The target is large ribosomal subunit protein bL17.

Target sequence: MRHGKAGRKLNRNSSARVALARAQATALLREGRIQTTLTKAKELRPYVEKLITTAKGGDLHARRLIARDIHDKDVVRKVMNEVAPRYAERQGGYTRILRVGTRRGDGVTMALIELV

Starting minibinder: SLEAELERVEDELRAYSEKVQNRIIELIELIEKNRDPDGPAYQEFDRVVAEIKVRMGGLEARIDELEALIAAQ

Predicted structure:
């Protein structure tokens, strides 16, 4: 079960990046907003917006696709029944990123990403 | 065999990936309660993310090694 990645060390989506992205998306969809670095927020935005767009399909196939990335069943239900319907008339632009200062320890720009 | 060991390591990577998702979510939610990027919750989050990168990177490197050994047979 080699996803083509085992023989190609140049692939962008390492297992660690995938694990982080799934966790951040789950937390964002559950809480409505999370704080992270600006870089991580920018990486998360297209990923989570694709999940919301997929969920707008509203059927079992859409739910199954969401569940491949979002393992918390309560969050999947929330996405299908609450989050996606909110954006039924909107094509993209479901999230907003706000800069919230610089972390003192390393000077990294921090951001808040939230559902609009 | 090398093929059996490769499958075991791939299963280990999958199992670890599933396990760490919940850990990361808990830390993100703890950060949201305080929102202090210099505080202990975010320091722990950064430490855990670094640990995950090392552990998963090691498993991925071992998978690469096993595949090379299999190809050399």
């Amino acid at each position: 079960m080699r996803h083509g990645k085992a023989g190609r060390k140049l692939n962008r989506n390492s297992s660690a990046r995938v694990a982080l992205a799934r966790a951040q998306a789950t937390a964002l969809l559950r809480e409505g907003r999370i704080q992270t670095t600006l870089t991580k927020a920018k990486e998360l935005r297209p990923y989570v917006e694709k999940l919301i767009t997929t969920a707008k399909g509203g059927d079992l196939h859409a739910r199954r696709l969401i569940a491949r990335d979002i393992h918390d069943k309560d969050v999947v239900r929330k996405v299908m029944n609450e989050v996606a319907p909110r954006y039924a008339e909107r094509q993209g632009g479901y999230t907003r990123i706000l800069r919230v200062g610089t972390r003192r320890g390393d000077g990294v720009t921090m951001a808040l990403i939230e559902l609009v | 065999s090398l093929e059996a060991e490769l499958e075991r390591v791939e299963d280990e990577l999958r199992a670890y990936s599933e396990k760490v998702q919940n850990r990361i979510i808990e830390l993100i939610e703890l950060i949201e309660k305080n929102r202090d990027p210099d505080g202990p919750a975010y320091q722990e989050f950064d430490r855990v993310v670094a640990e995950i990168k090392v552990r998963m990177g090691g498993l991925e490197a071992r998978i690469d090694e096993l595949e090379a050994l299999i190809a050399a047979q």

Every structure and outcome here is a computed prediction, not a measurement.

## Round 1: position 21

The binder bearing Q to M at position 21 is predicted to stick about as well as the starting design. This first-helix residue keeps its contact with target R22 and trades target A23 for H71. Binder D64 and E67 also gain salt bridges to target R8, without evident benefit. The start remains the working design.

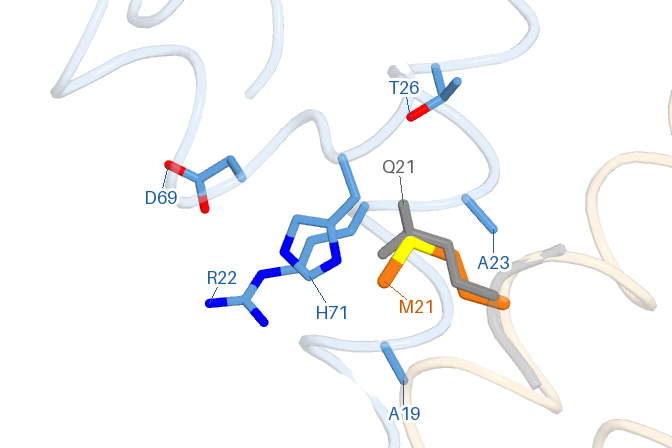
Q to M at position 21, with the old side chain gray, the new one orange, and target residues including R22, A23 and H71 blue. In every panel, a dashed line is a polar contact in that particular model; some don't hold up in repeat predictions, and the text doesn't count them.

## Round 2: positions 21, 32, 53 and 60

Carrying Q to H at position 21, E to K at 32, K to N at 53 and E to K at 60, the binder is predicted to be weaker. Binder E32 originally lies against target R33, and E60 hydrogen-bonds to target S15. Lysines might repel the arginine and disrupt those bonds, but the variant has no reliable pose to check. None of the swaps is kept.

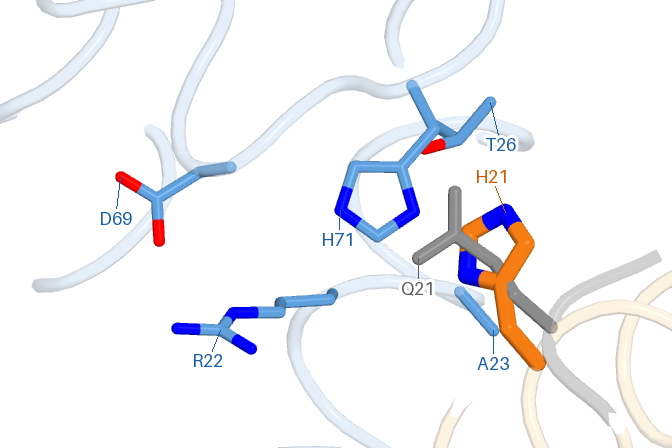
Q to H at position 21, with target R22, A23 and H71.

## Round 3: position 42

As a result of Y to N at position 42, predicted affinity rises. The tyrosine, on the second helix, rests against target R103 and M110, which asparagine only grazes. Binder D64 and E67 gain salt bridges to target R8, but those bring no benefit in round 1. Perhaps the ring crowds the target's strands, though the contacts don't settle it. N42 joins the working design.

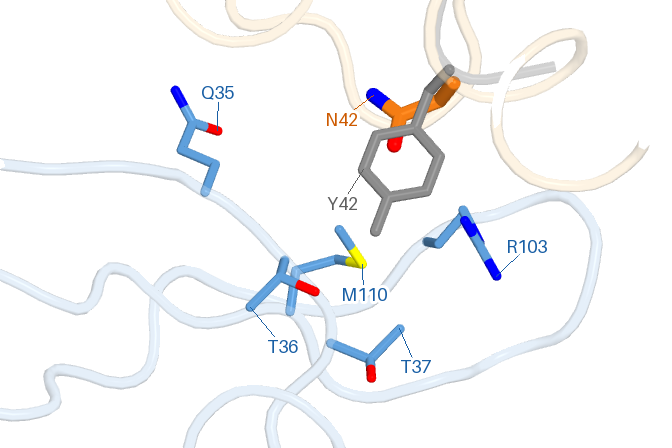
Y to N at position 42, with target Q35, R103 and M110.

## Round 4: positions 24, 25, 35 and 38

Swapping I to L at positions 24 and 25, R to H at 35 and D to Y at 38 is a predicted loss for binding. The leucines keep the isoleucines' contacts, while the binder's loop changes more. Y38 hydrogen-bonds to the backbone of target T102 instead of R104 and G105, and binder P37 leaves target R103 and M110. That makes the loop a plausible cause, although no swap is isolated. The set is dropped.

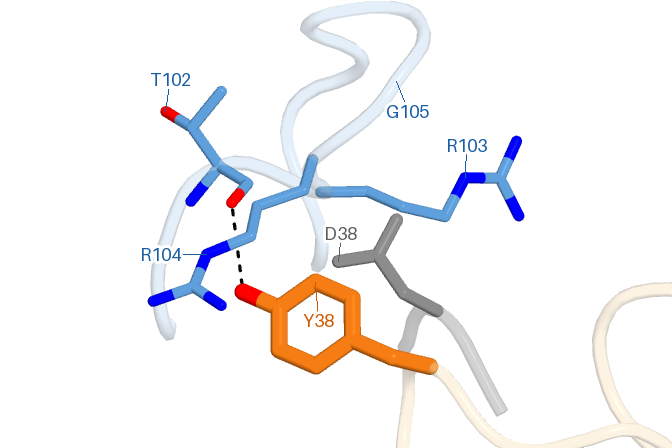
D to Y at position 38, with target T102, R103, R104 and G105.

## Round 5: position 52

The binder bearing I to M at position 52 is predicted to stick far better than the working design. Both side chains reach from the second helix to target A16, but flexible, unbranched methionine may fit that small residue more comfortably. Elsewhere, binder E60 gains a hydrogen bond to the backbone of target N13, and E67 loses its bridge to target R8, suggesting the helix settles differently. M52 is carried forward.

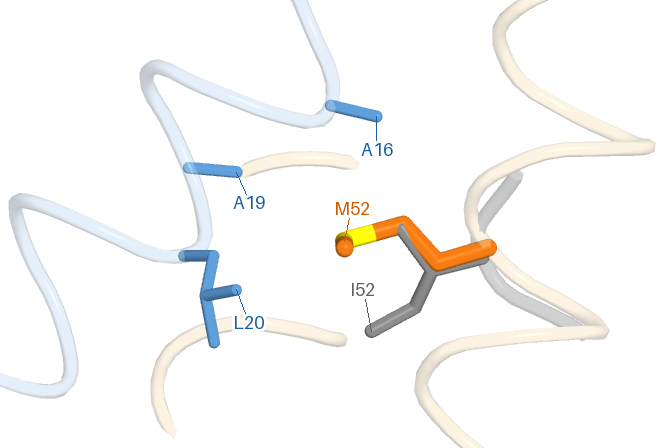
I to M at position 52, with target A16, A19 and L20.

## Round 6: position 18

Carrying E to L at position 18, the binder is expected to bind no differently. The glutamate has no stable partner, whereas leucine reaches target H71. That contact apparently adds little, so E18 stays.

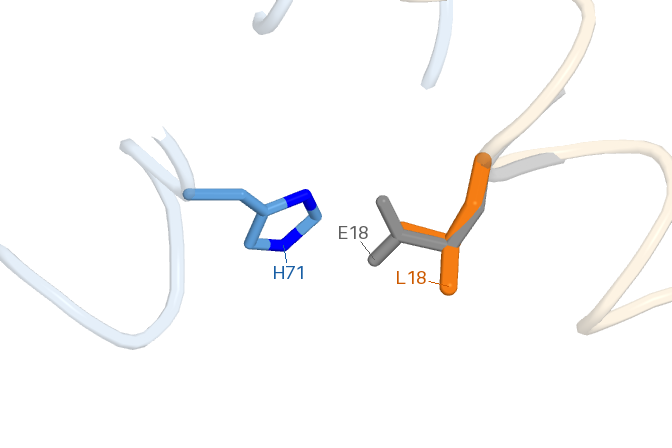
E to L at position 18, with target H71.

## Round 7: position 14

As a result of R to D at position 14, predicted affinity is neither gained nor lost. Neither side chain holds a target contact, which may be why the charge reversal is tolerated. Binder E10 picks up contact with target R2, but the working design is unchanged.

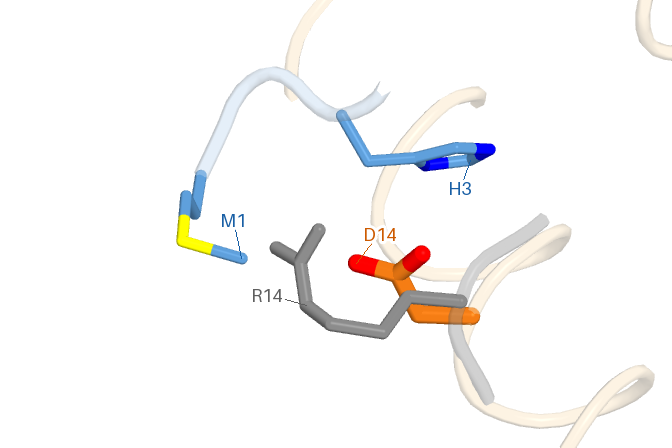
R to D at position 14, with target M1 and H3.

## Round 8: position 29

E to A at position 29 is modelled as binding-neutral. The glutamate forms a salt bridge with target R30 but also sits near negatively charged target E31. Alanine removes both the attraction and the repulsion, which may roughly cancel. The swap is not adopted here.

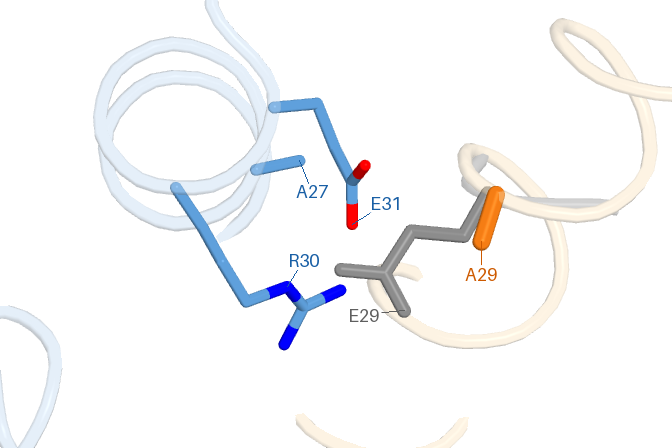
E to A at position 29, with target A27, R30 and E31.

## Round 9: position 53

The binder bearing K to Q at position 53 is predicted to hold on as well as the working design. Lysine only brushes target N13 and A16, and glutamine brushes just A16, so little seems to depend on this charge. K53 stays.

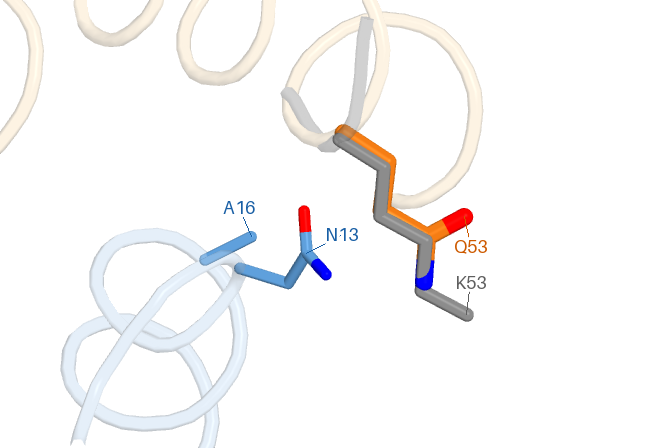
K to Q at position 53, with target N13 and A16.

## Round 10: position 18

With E to Y at position 18, the binder is expected to be neither stronger nor weaker. Like leucine, tyrosine adds contact with target H71, while binder E60 loses its hydrogen bond to target N13. Covering the histidine again brings no net benefit, and E18 remains.

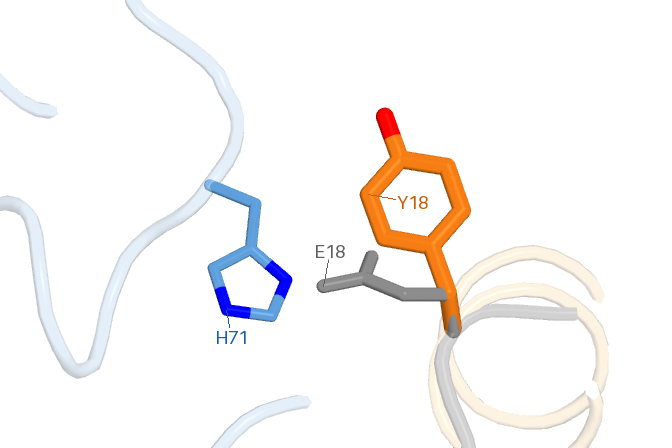
E to Y at position 18, with target H71.

## Round 11: positions 21, 25, 37 and 60

As a result of Q to Y at position 21, I to D at 25, P to Y at 37 and E to N at 60, predicted affinity falls sharply. In the working design, Q21 and I25 cover the target helix around A23, P37 meets target R103 and M110, and E60 hydrogen-bonds to target N13, S14 and S15. Burying a charge at 25 or forcing in large rings could be costly, but without a dependable pose this is inference. The set is discarded.

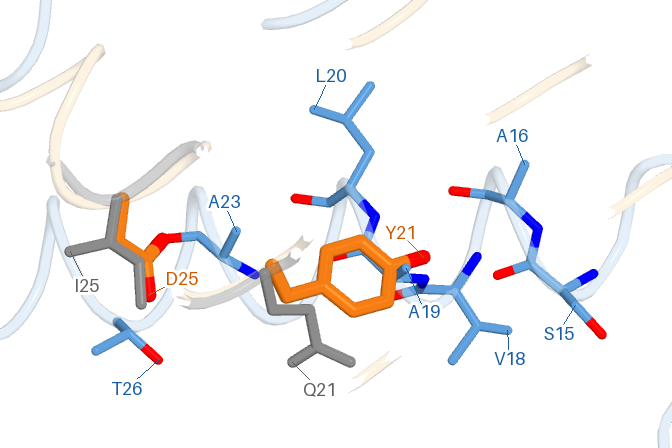
Q to Y at position 21 and I to D at 25, laid onto the earlier design's pose, with target A19, A23 and T26.

## Round 12: positions 13, 28, 29 and 64

Swapping L to V at position 13, I to L at 28, E to D at 29 and D to N at 64 is computed to be binding-neutral. V13 draws back from target S15, but L28 still covers target Q24, A27 and I34, and D29 still pairs with target R30. Position 64 has no lasting contact either way. These conservative swaps seem to preserve enough of the interface, though none is kept.

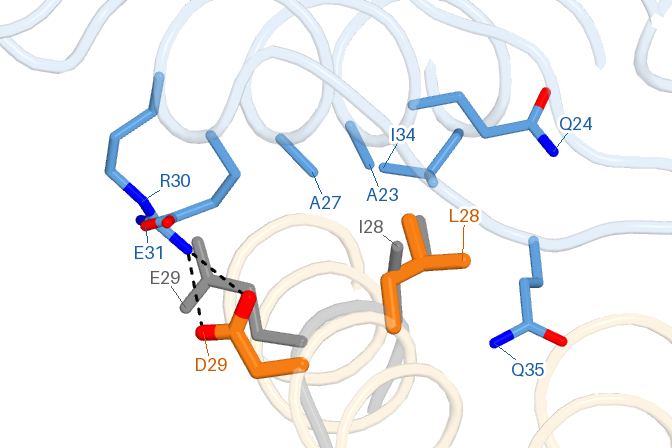
I to L at position 28 and E to D at 29, with target Q24, A27, R30 and I34.

## Round 13: position 29

The binder bearing E to R at position 29 is predicted to stick about as well as the working design. Arginine gives up the salt bridge and only skims target R30. With alanine and aspartate also tolerated, charge here appears unimportant. The working design stands.

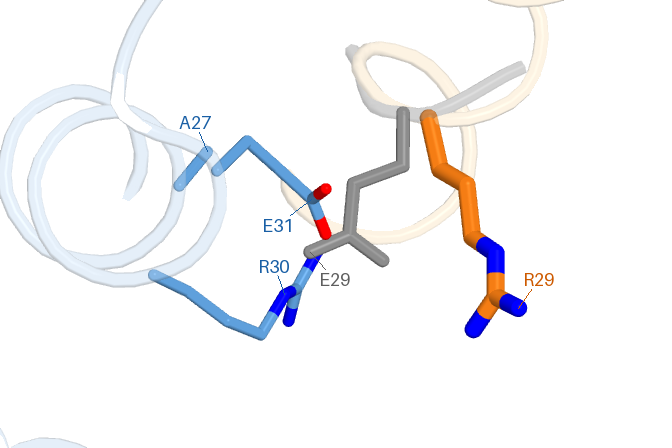
E to R at position 29, with target A27, R30 and E31.

## Round 14: positions 14, 29, 32 and 60

Carrying R to D at position 14, E to A at 29, E to N at 32 and E to D at 60, the binder is predicted to be stronger. N32 replaces a salt bridge to target R33 with hydrogen bonds to that residue's backbone and to target E31. The shorter D60 keeps its bonds to target S15 but lets go of N13 and S14. Among other shifts, binder E10 gains a salt bridge to target R2, and I31 meets target Q35.

The swaps at 14 and 29 are each neutral alone, which points to 32, 60 or a combined effect. All four enter the working design.

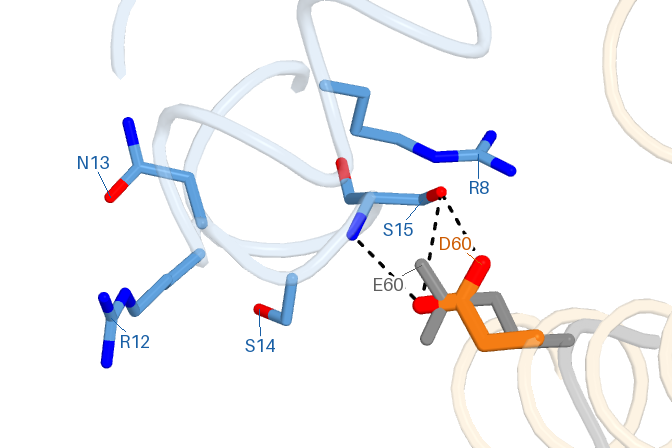
E to D at position 60, with target N13, S14 and S15.

## Round 15: position 63

As a result of I to Y at position 63, modelled affinity holds steady. The ring lies against target R8, which isoleucine hardly reaches, but binder L13 loses contact with target S15. The two changes may offset each other, and I63 stays.

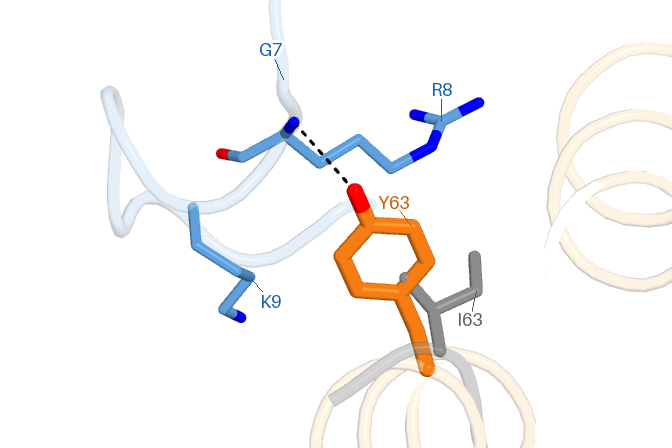
I to Y at position 63, with target G7, R8 and K9.

## Round 16: position 14

D to H at position 14 is predicted to be binding-neutral. Like arginine and aspartate, histidine finds no consistent partner on the target. The working design keeps D14.

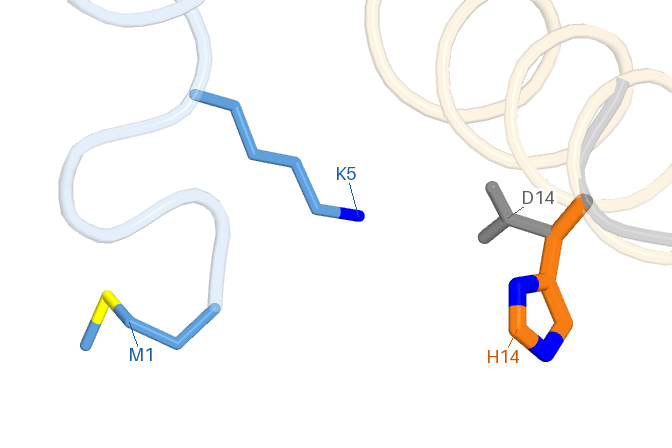
D to H at position 14, with target M1 and K5.

## Round 17: positions 11, 21, 35 and 40

The binder bearing D to E at position 11, Q to E at 21, R to P at 35 and P to E at 40 is expected to bind as well as the working design. E21 keeps glutamine's contacts and adds a salt bridge to target R22, while P35 removes a positive charge near target R33. Positions 11 and 40 stay off the interface. The contacts don't explain why these favorable-looking changes bring no gain, and the set is left out.

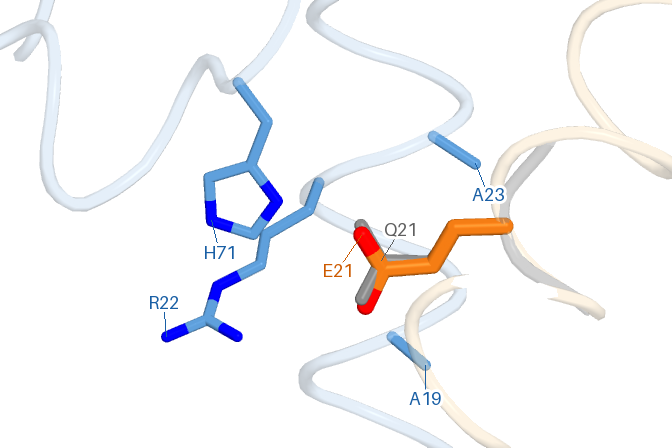
Q to E at position 21, with target A19, R22 and A23.

## Round 18: positions 3, 25, 46 and 49

Carrying E to R at position 3, I to L at 25, D to S at 46 and V to I at 49, the binder is predicted to be weaker. S46 loses the salt bridge to target R103, and binder E10 loses its bridge to target R2. L25 keeps the old contacts and adds target A27, while positions 3 and 49 remain marginal. The lost charge pairs are plausible causes, but L25 also appears in round 4 and cannot be cleared. Nothing is carried forward.

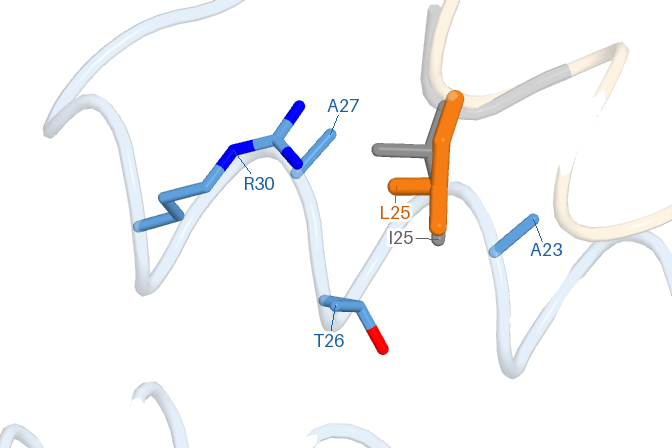
I to L at position 25, with target A23, T26 and A27.

## Round 19: position 24

As a result of I to L at position 24, predicted affinity is essentially unchanged. Leucine keeps target A23 but loses L20. Binder D38 gains a salt bridge to target R104 as E10 loses its bridge to target R2, possibly an even trade. I24 stays, though the result suggests this swap is not the main problem in round 4.

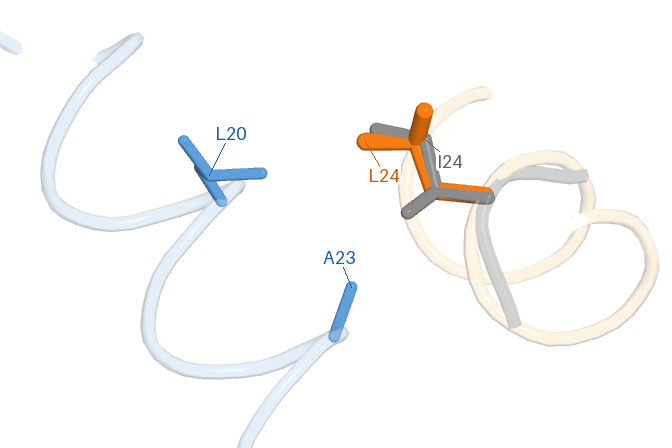
I to L at position 24, with target L20 and A23.

## What the target favors

The best design overall comes from round 14 and is predicted to bind far better than the start. It differs by D14, A29, N32, N42, M52 and D60.

Final sequence: SLEAELERVEDELDAYSEKVQNRIIELIALINKNRDPDGPANQEFDRVVAEMKVRMGGLDARIDELEALIAAQ

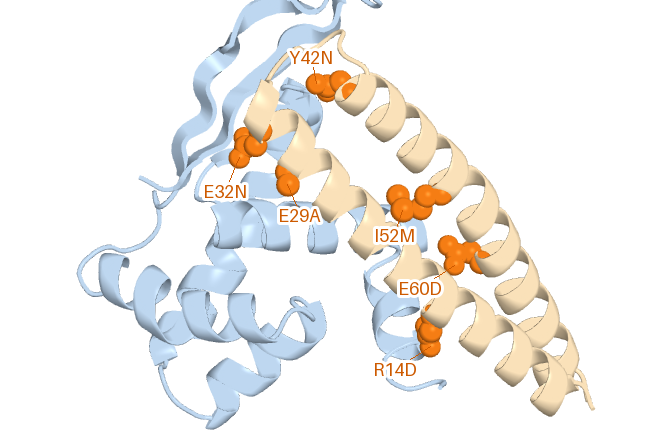
The final complex, with the target pale blue, the binder pale orange and side chains that differ from the start as orange spheres.

The predictions favor nonpolar side chains over the target's alanine-rich helix from A16 to A27, supplied by binder I24, I25, I28, M52 and M56. The clearest single preferences are methionine over isoleucine at 52 and asparagine over tyrosine at 42.

Around that core, the favored design uses short hydrogen-bonding residues at 32 and 60, although their benefit is seen only within a group. It also keeps binder P37, D38 and an acidic residue at 46 against the target's basic stretch around R103 and R104.

Binder positions 14, 18 and 29 tolerate varied chemistry, and extra contact with target H71 or R8 brings no predicted gain. On the less certain evidence of grouped swaps, the predictions disfavor aromatic rings at 21, 37 and 38, lysines at 32 and 60, replacing I25, and removing the acid at 46.